Nanobody substitutions against a Triparma laevis COX assembly protein

The target is the COX assembly mitochondrial protein from Triparma laevis, possibly one domain of it: MSSAADRKDTGRDGRLNYSNQAEHALRKELSEIAKTACKENSVALGDCARKEGILVVFKCRKEKDALNSCLNVFTNEKAFEEYKQKRALELSQK

The starting binder is a nanobody (VHH), numbered sequentially along the chain: EVQLVESGGGLVQPGGSLRLSCTTSTSIFHIITMGWYRQAPGKQRELVASITLSGSIIYADSMKGRFTISRDNARNTVFLEMNNLTTEDTAVYYCNALAISPGSGLQDYWGQGTQVTVSS

No experimental measurements are involved, so all structures and binding effects are computational predictions.

If we introduce N96->V in the binder's CDR3, what we see is looser predicted binding. N96 hydrogen bonds to target K86, whereas the valine design cannot be placed reliably on the target. Valine has no side-chain oxygen to offer the lysine's amino group, so the missing bond is a likely cause. The starting binder remains the parent sequence, the best design so far on which the next is built.

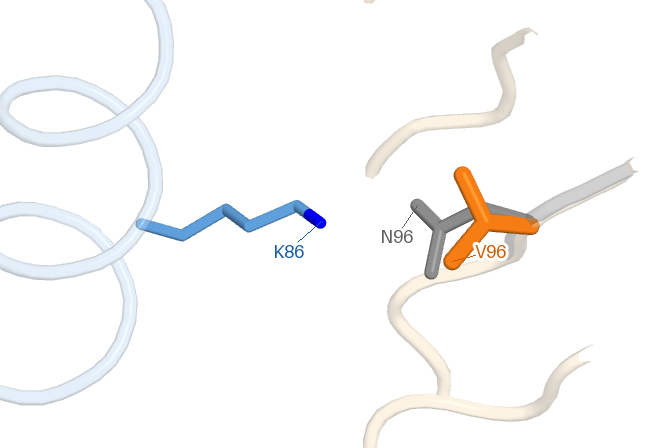
N96->V is laid onto the parent's pose near target K86, with the old side chain in gray, the new one in orange and target residues in blue. Here and below, any dashes link polar atoms that lie close in one sampled model; some don't hold up in repeat predictions, and the text doesn't count them.

The predicted outcome of I58->Q in CDR2 is a loss of target engagement. I58 rests against target R87, L91 and K94, and with glutamine no dependable binding arrangement emerges. Arginine and lysine have long hydrocarbon stems beneath their charged tips, so this patch may suit a nonpolar side chain better than an amide.

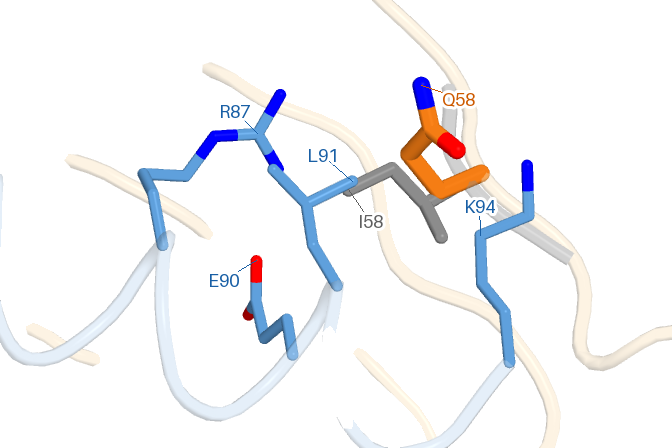
I58->Q is laid onto the parent's pose beside target R87, E90, L91 and K94.

With I58->L/Y59->D in CDR2, the binder's modelled hold on the target loosens. In the parent sequence, I58 lies against target R87, L91 and K94, while Y59 only grazes K94. The new design's position is too uncertain to assign contacts. Either the different branching of leucine or the exchange of an aromatic ring for a negative charge could be responsible, and neither is kept.

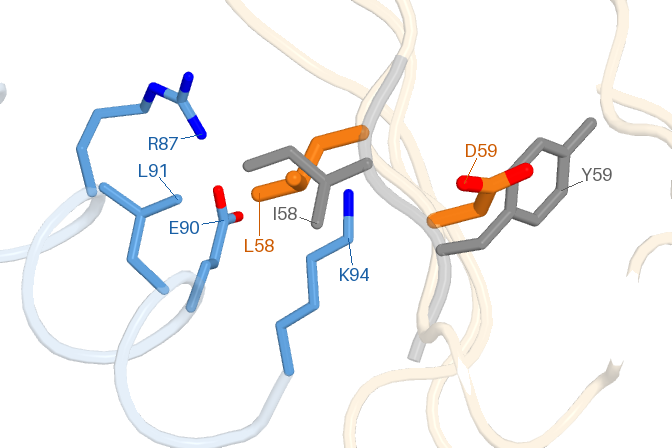
I58->L/Y59->D is shown with target R87, E90, L91 and K94.

With I100->S in CDR3, the design is predicted to rank far above the parent sequence as a binder. I100 sits against target V73 and F74, whereas serine only brushes V73. The contacts do not explain so large a gain, although a small polar residue may let the loop settle more comfortably. This design becomes the parent sequence.

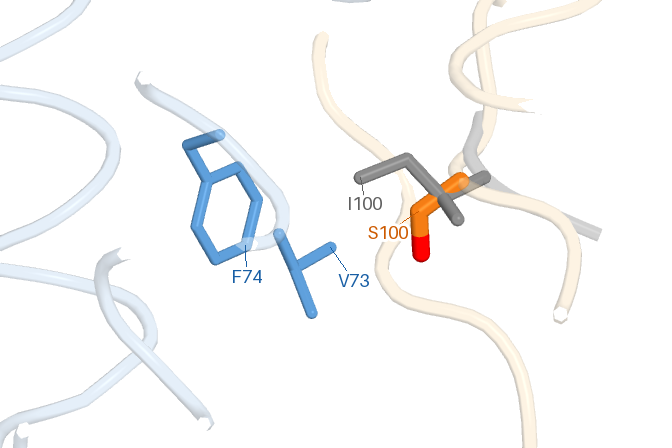
I100->S is shown with target V73 and F74.

If we introduce I32->G in CDR1, we see much looser predicted binding. Binder I32 nestles among target I33, F74 and Y83, and the glycine design has no well-defined placement. Glycine takes the side chain out of this hydrophobic cluster and makes the backbone more flexible, both of which could contribute. I32 stays.

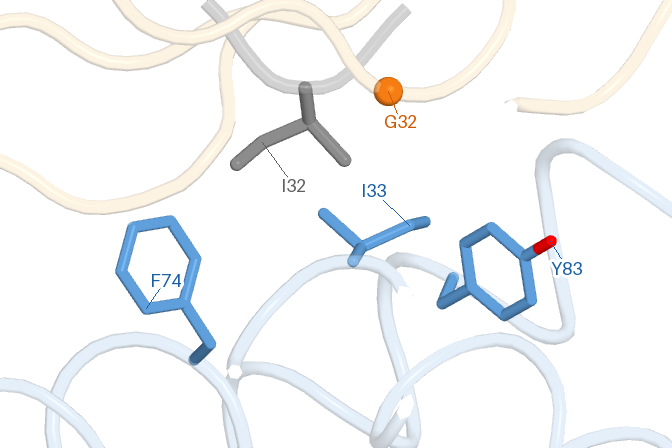
I32->G is shown with target I33, F74 and Y83.

The computed outcome of T33->E/L53->W is a large loss of engagement. Binder T33 in CDR1 lightly contacts target Y83 and K86, and L53 in CDR2 lies along target I33, T36 and A37. After the substitutions, the model finds no convincing way to seat the binder. Glutamate might be repelled by nearby target E90, or tryptophan might be too bulky for the helix surface, but this design cannot separate the two. Both are dropped.

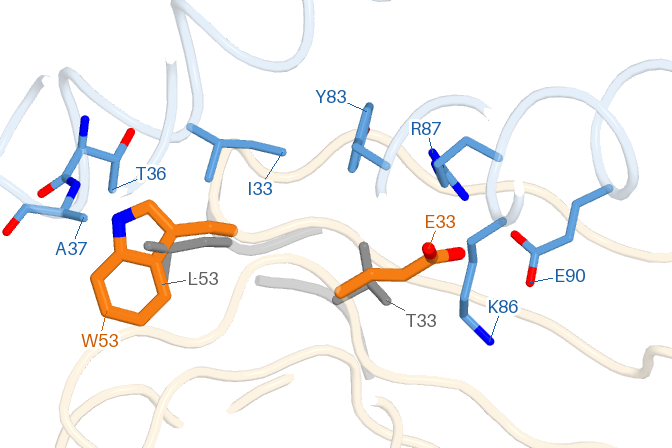
T33->E/L53->W is laid onto the parent's pose near target I33, T36, A37, Y83, K86 and E90.

With N96->S in CDR3, the binder's predicted hold loosens. The hydrogen bond to target K86 gives way to a marginal contact. Serine can form hydrogen bonds, but it is shorter than asparagine and probably cannot reach the lysine well. Taken with the valine design, this suggests that position 96 needs both polarity and reach, and N96 is retained.

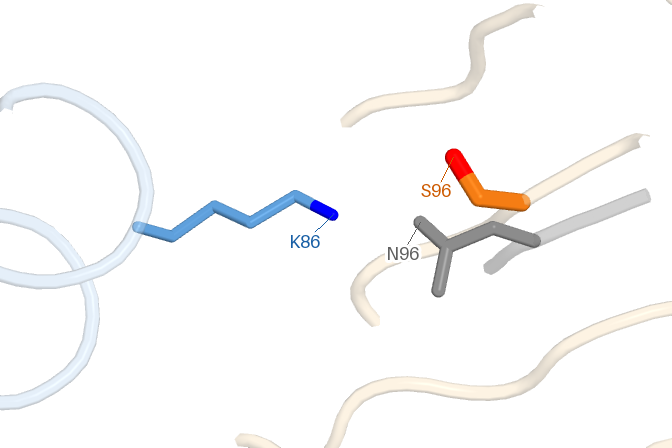
N96->S is shown with target K86.

With I32->M in CDR1, the design is expected to rank below the parent sequence as a binder. Methionine keeps the contacts with target I33, F74 and Y83 and also reaches target L30, but elsewhere binder L106 comes away from target Y83. The longer, more flexible chain may fit the cluster less snugly despite touching more of it. The substitution is not kept.

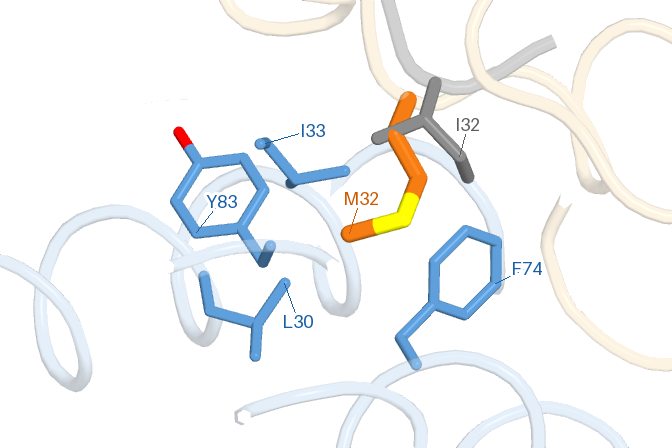
I32->M is shown with target L30, I33, F74 and Y83.

If we introduce L53->I/S54->G in CDR2, the prediction is looser binding. Isoleucine at 53 still meets target I33 and A37 but no longer T36, and glycine at 54 gives up serine's contacts with target E32 and I33. The loop covers less of this helix, which plausibly explains the loss, though the share due to each substitution is unknown. L53 and S54 stay.

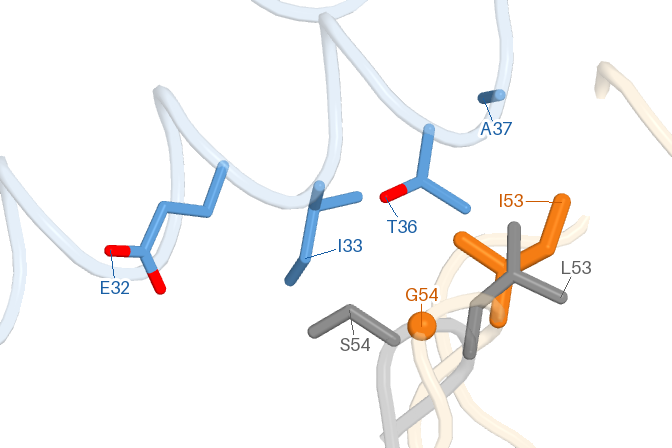
L53->I/S54->G is shown with target E32, I33, T36 and A37.

The predicted outcome of T33->I in CDR1 is improved engagement. Threonine only skims target Y83 and K86, whereas isoleucine settles against Y83. It keeps threonine's branching near the backbone while offering more nonpolar surface, which probably suits the aromatic ring. Elsewhere, binder L47 gains a hydrogen bond between its backbone and that of target Q93, binder A60 meets target K94, and binder I58 loses target L91. This design becomes the parent sequence.

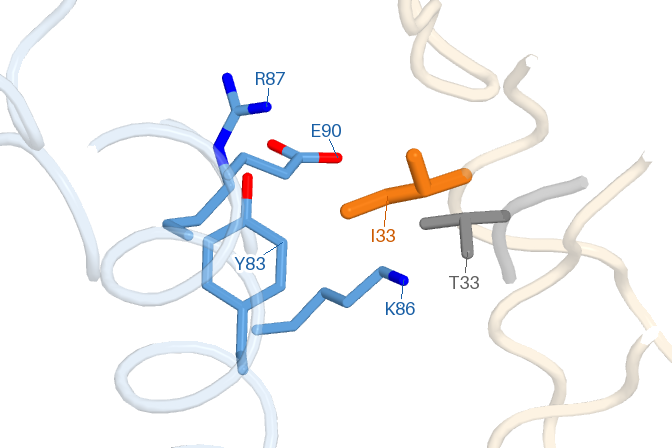
T33->I is shown with target Y83, K86, R87 and E90.

With L98->F/L106->A in CDR3, the binder's modelled hold tightens. L98 contacts target K86, and the broader phenylalanine spans both E82 and K86. Alanine at 106 gives up leucine's contacts with target A79 and Y83 but keeps the backbone hydrogen bond to E82. Binder I33 now also reaches target K86 and E90, while binder H30 loses target A37 and binder I32 loses target F74. Enlarging one side chain and trimming another may help the loop lie along the helix, but neither can be credited alone. Both are carried into the new parent sequence.

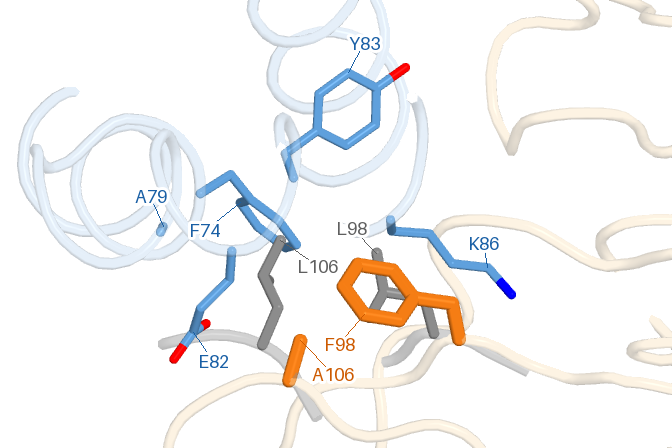
L98->F/L106->A is shown with target F74, A79, E82, Y83 and K86.

With I33->Y in CDR1, the design is predicted to rank far below the parent sequence. Binder I33 fits among target Y83, K86 and E90, and the tyrosine design yields no trustworthy arrangement of the complex. A long, rigid aromatic side chain is probably more than this space can hold, so isoleucine stays.

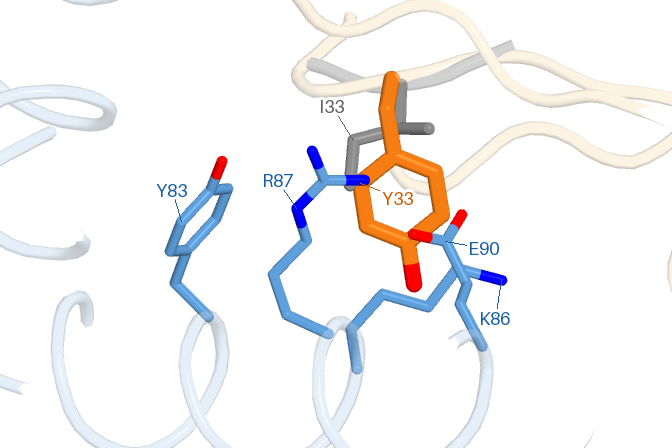
Binder I33->Y is laid onto the parent's pose near target Y83, K86, R87 and E90.

If we introduce I33->H/F98->Y in CDR1 and CDR3, we see much looser computed binding. In the parent sequence, binder I33 touches target Y83, K86 and E90, and F98 touches target E82 and K86. The new design cannot be positioned with any certainty. Both substitutions put polar groups where nonpolar side chains flank the lysine, which may be unfavorable, but their separate effects are unknown. Neither is adopted.

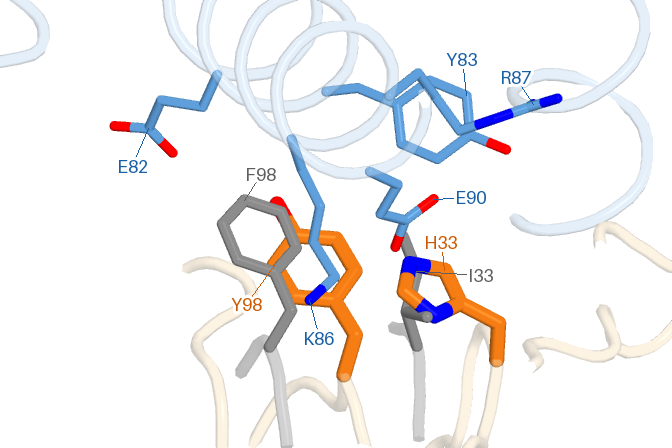
Binder I33->H/F98->Y is shown with target E82, Y83, K86, R87 and E90.

The predicted outcome of Y59->T in CDR2 is essentially no change in engagement. Both tyrosine and threonine make only glancing contact with target K94, and binder I32 regains target F74 without evident benefit. The ring at 59 seems to contribute little to the interface. The parent sequence keeps Y59.

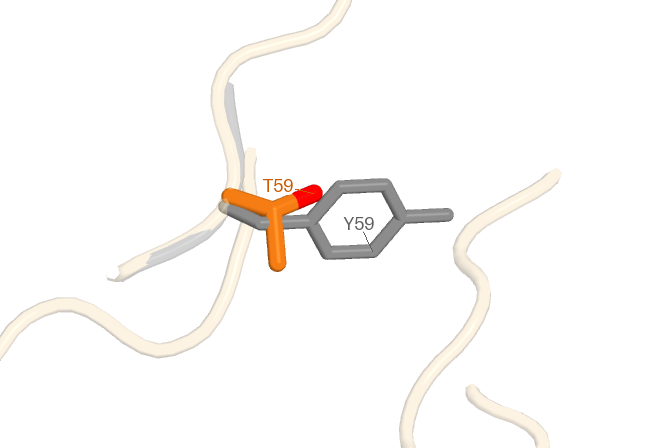
Y59->T is shown with no target residue close enough to be drawn.

With G105->H in CDR3, the binder's expected hold is about unchanged. Glycine scarcely reaches target K78 and E82, whereas histidine lies against both and hydrogen bonds to them. The added contacts bring no clear gain, perhaps because bonds to exposed charged residues merely replace bonds to water. G105 stays.

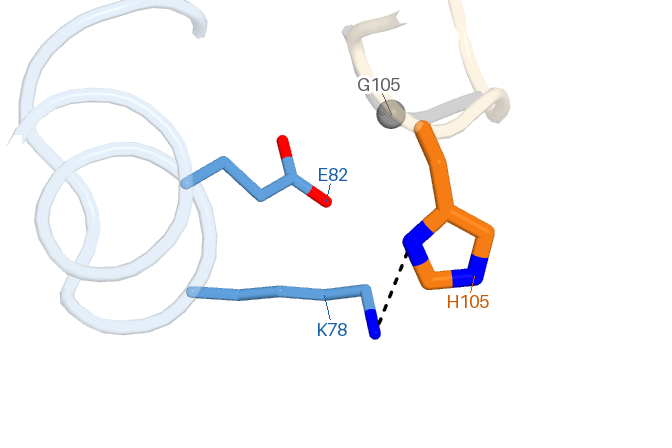
G105->H is shown with target K78 and E82.

With H30->R in CDR1, the design is predicted to rank alongside the parent sequence as a binder. H30 leans on target F74, while arginine finds no lasting partner on the target. Binder I32 regains its contact with F74, which may compensate, or the histidine contact may simply matter little. The substitution is not carried forward.

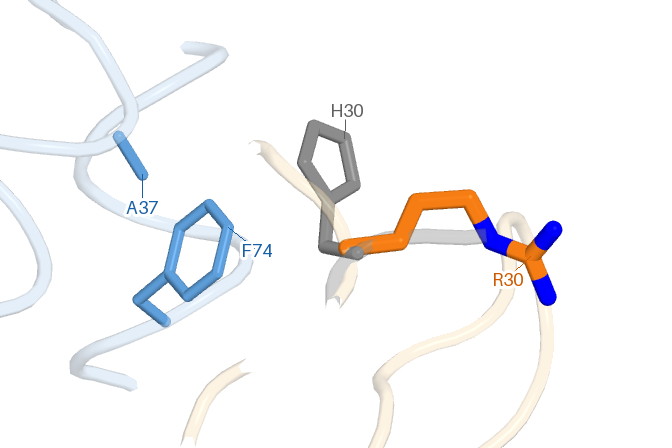
H30->R is shown with target A37 and F74.

If we introduce I32->L/F98->A in CDR1 and CDR3, the prediction is much looser binding. Leucine at 32 keeps target I33 but trades target Y83 for F74. Alanine at 98 loses target E82 and retains only a faint contact with K86. In the binder's framework, Y37 loses its hydrogen bond to target K86, and L47 loses both its packing and its backbone hydrogen bond with target Q93. Removing the ring may unsettle the binder along this helix, although the change at 32 could also contribute. Both are dropped.

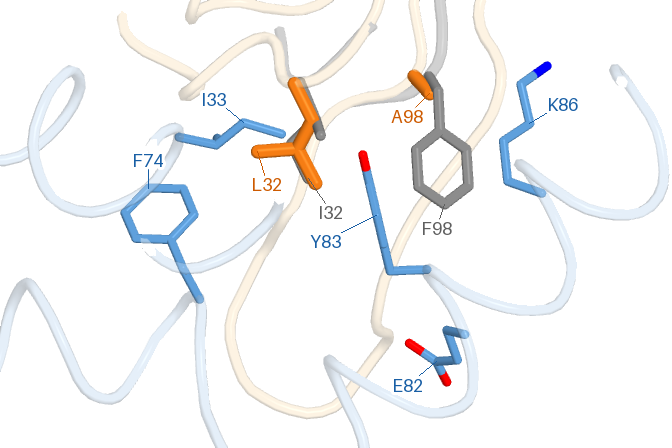
I32->L/F98->A is shown with target I33, F74, E82, Y83 and K86.

The computed outcome of S56->K in CDR2 is no appreciable change in engagement. Serine touches target E29 and hydrogen bonds to it. Lysine keeps the contact but loses the bond, and no salt bridge appears despite the opposite charges. Binder I32 also regains target F74. The hydrogen bond seems dispensable in this setting, and the parent sequence keeps S56.

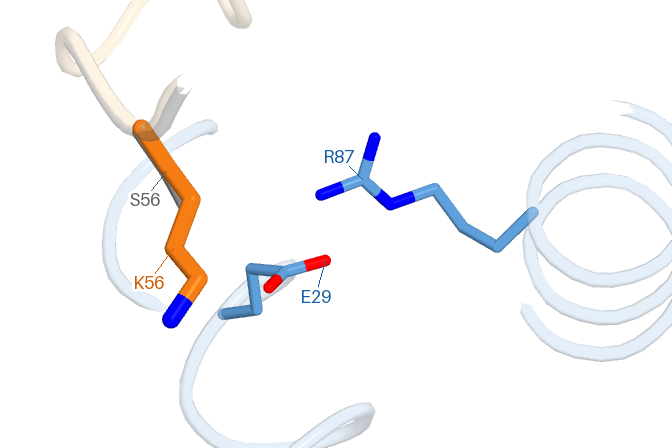
S56->K is shown with target E29 and R87.

The best design overall carries T33->I/L98->F/I100->S/L106->A, has a confidently modelled interface, and is predicted to rank far above the starting binder: EVQLVESGGGLVQPGGSLRLSCTTSTSIFHIIIMGWYRQAPGKQRELVASITLSGSIIYADSMKGRFTISRDNARNTVFLEMNNLTTEDTAVYYCNAFASSPGSGAQDYWGQGTQVTVSS

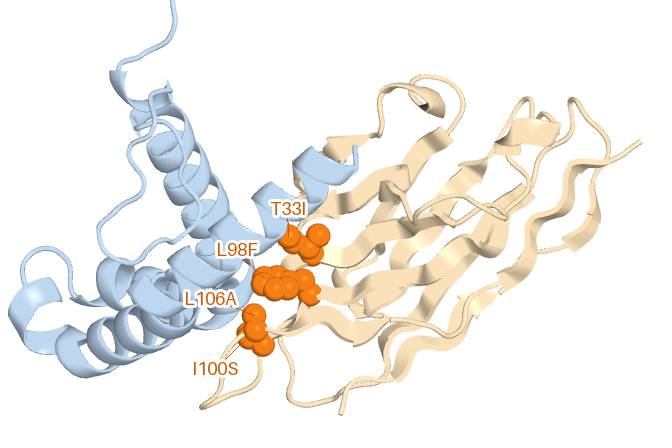
The final complex shows the target in pale blue and the binder in pale orange, with side chains that differ from the start as orange spheres.

The predictions favor a binder that surrounds target K86 with both polar partners and nonpolar surface. Binder Y37 and N96 hydrogen bond to this lysine, D108 forms a salt bridge with it, and I33 and F98 lie against it. Asparagine is preferred to serine or valine at 96, and isoleucine to threonine or tyrosine at 33. In CDR3, the small polar serine is strongly favored over isoleucine at 100, and phenylalanine at 98 is favored together with alanine at 106, whose backbone bonds to target E82. Farther along the target, binder S50 hydrogen bonds to R87 and E90 and binder L47 to the backbone of Q93, though neither position is varied here.

The predictions also favor keeping isoleucine at binder 32, against target I33 and Y83, and at binder 58, against target R87 and K94. The binder's L53 and S54 are best kept as a pair over the target helix from E32 to A37. Binder positions 30, 56, 59 and 105 tolerate the single substitutions tried without gaining from them, even where contacts are added. The changes most to avoid, judging by predicted binding, are glycine at binder 32, tyrosine at binder 33, and the pairs T33->E/L53->W, I33->H/F98->Y and I32->L/F98->A.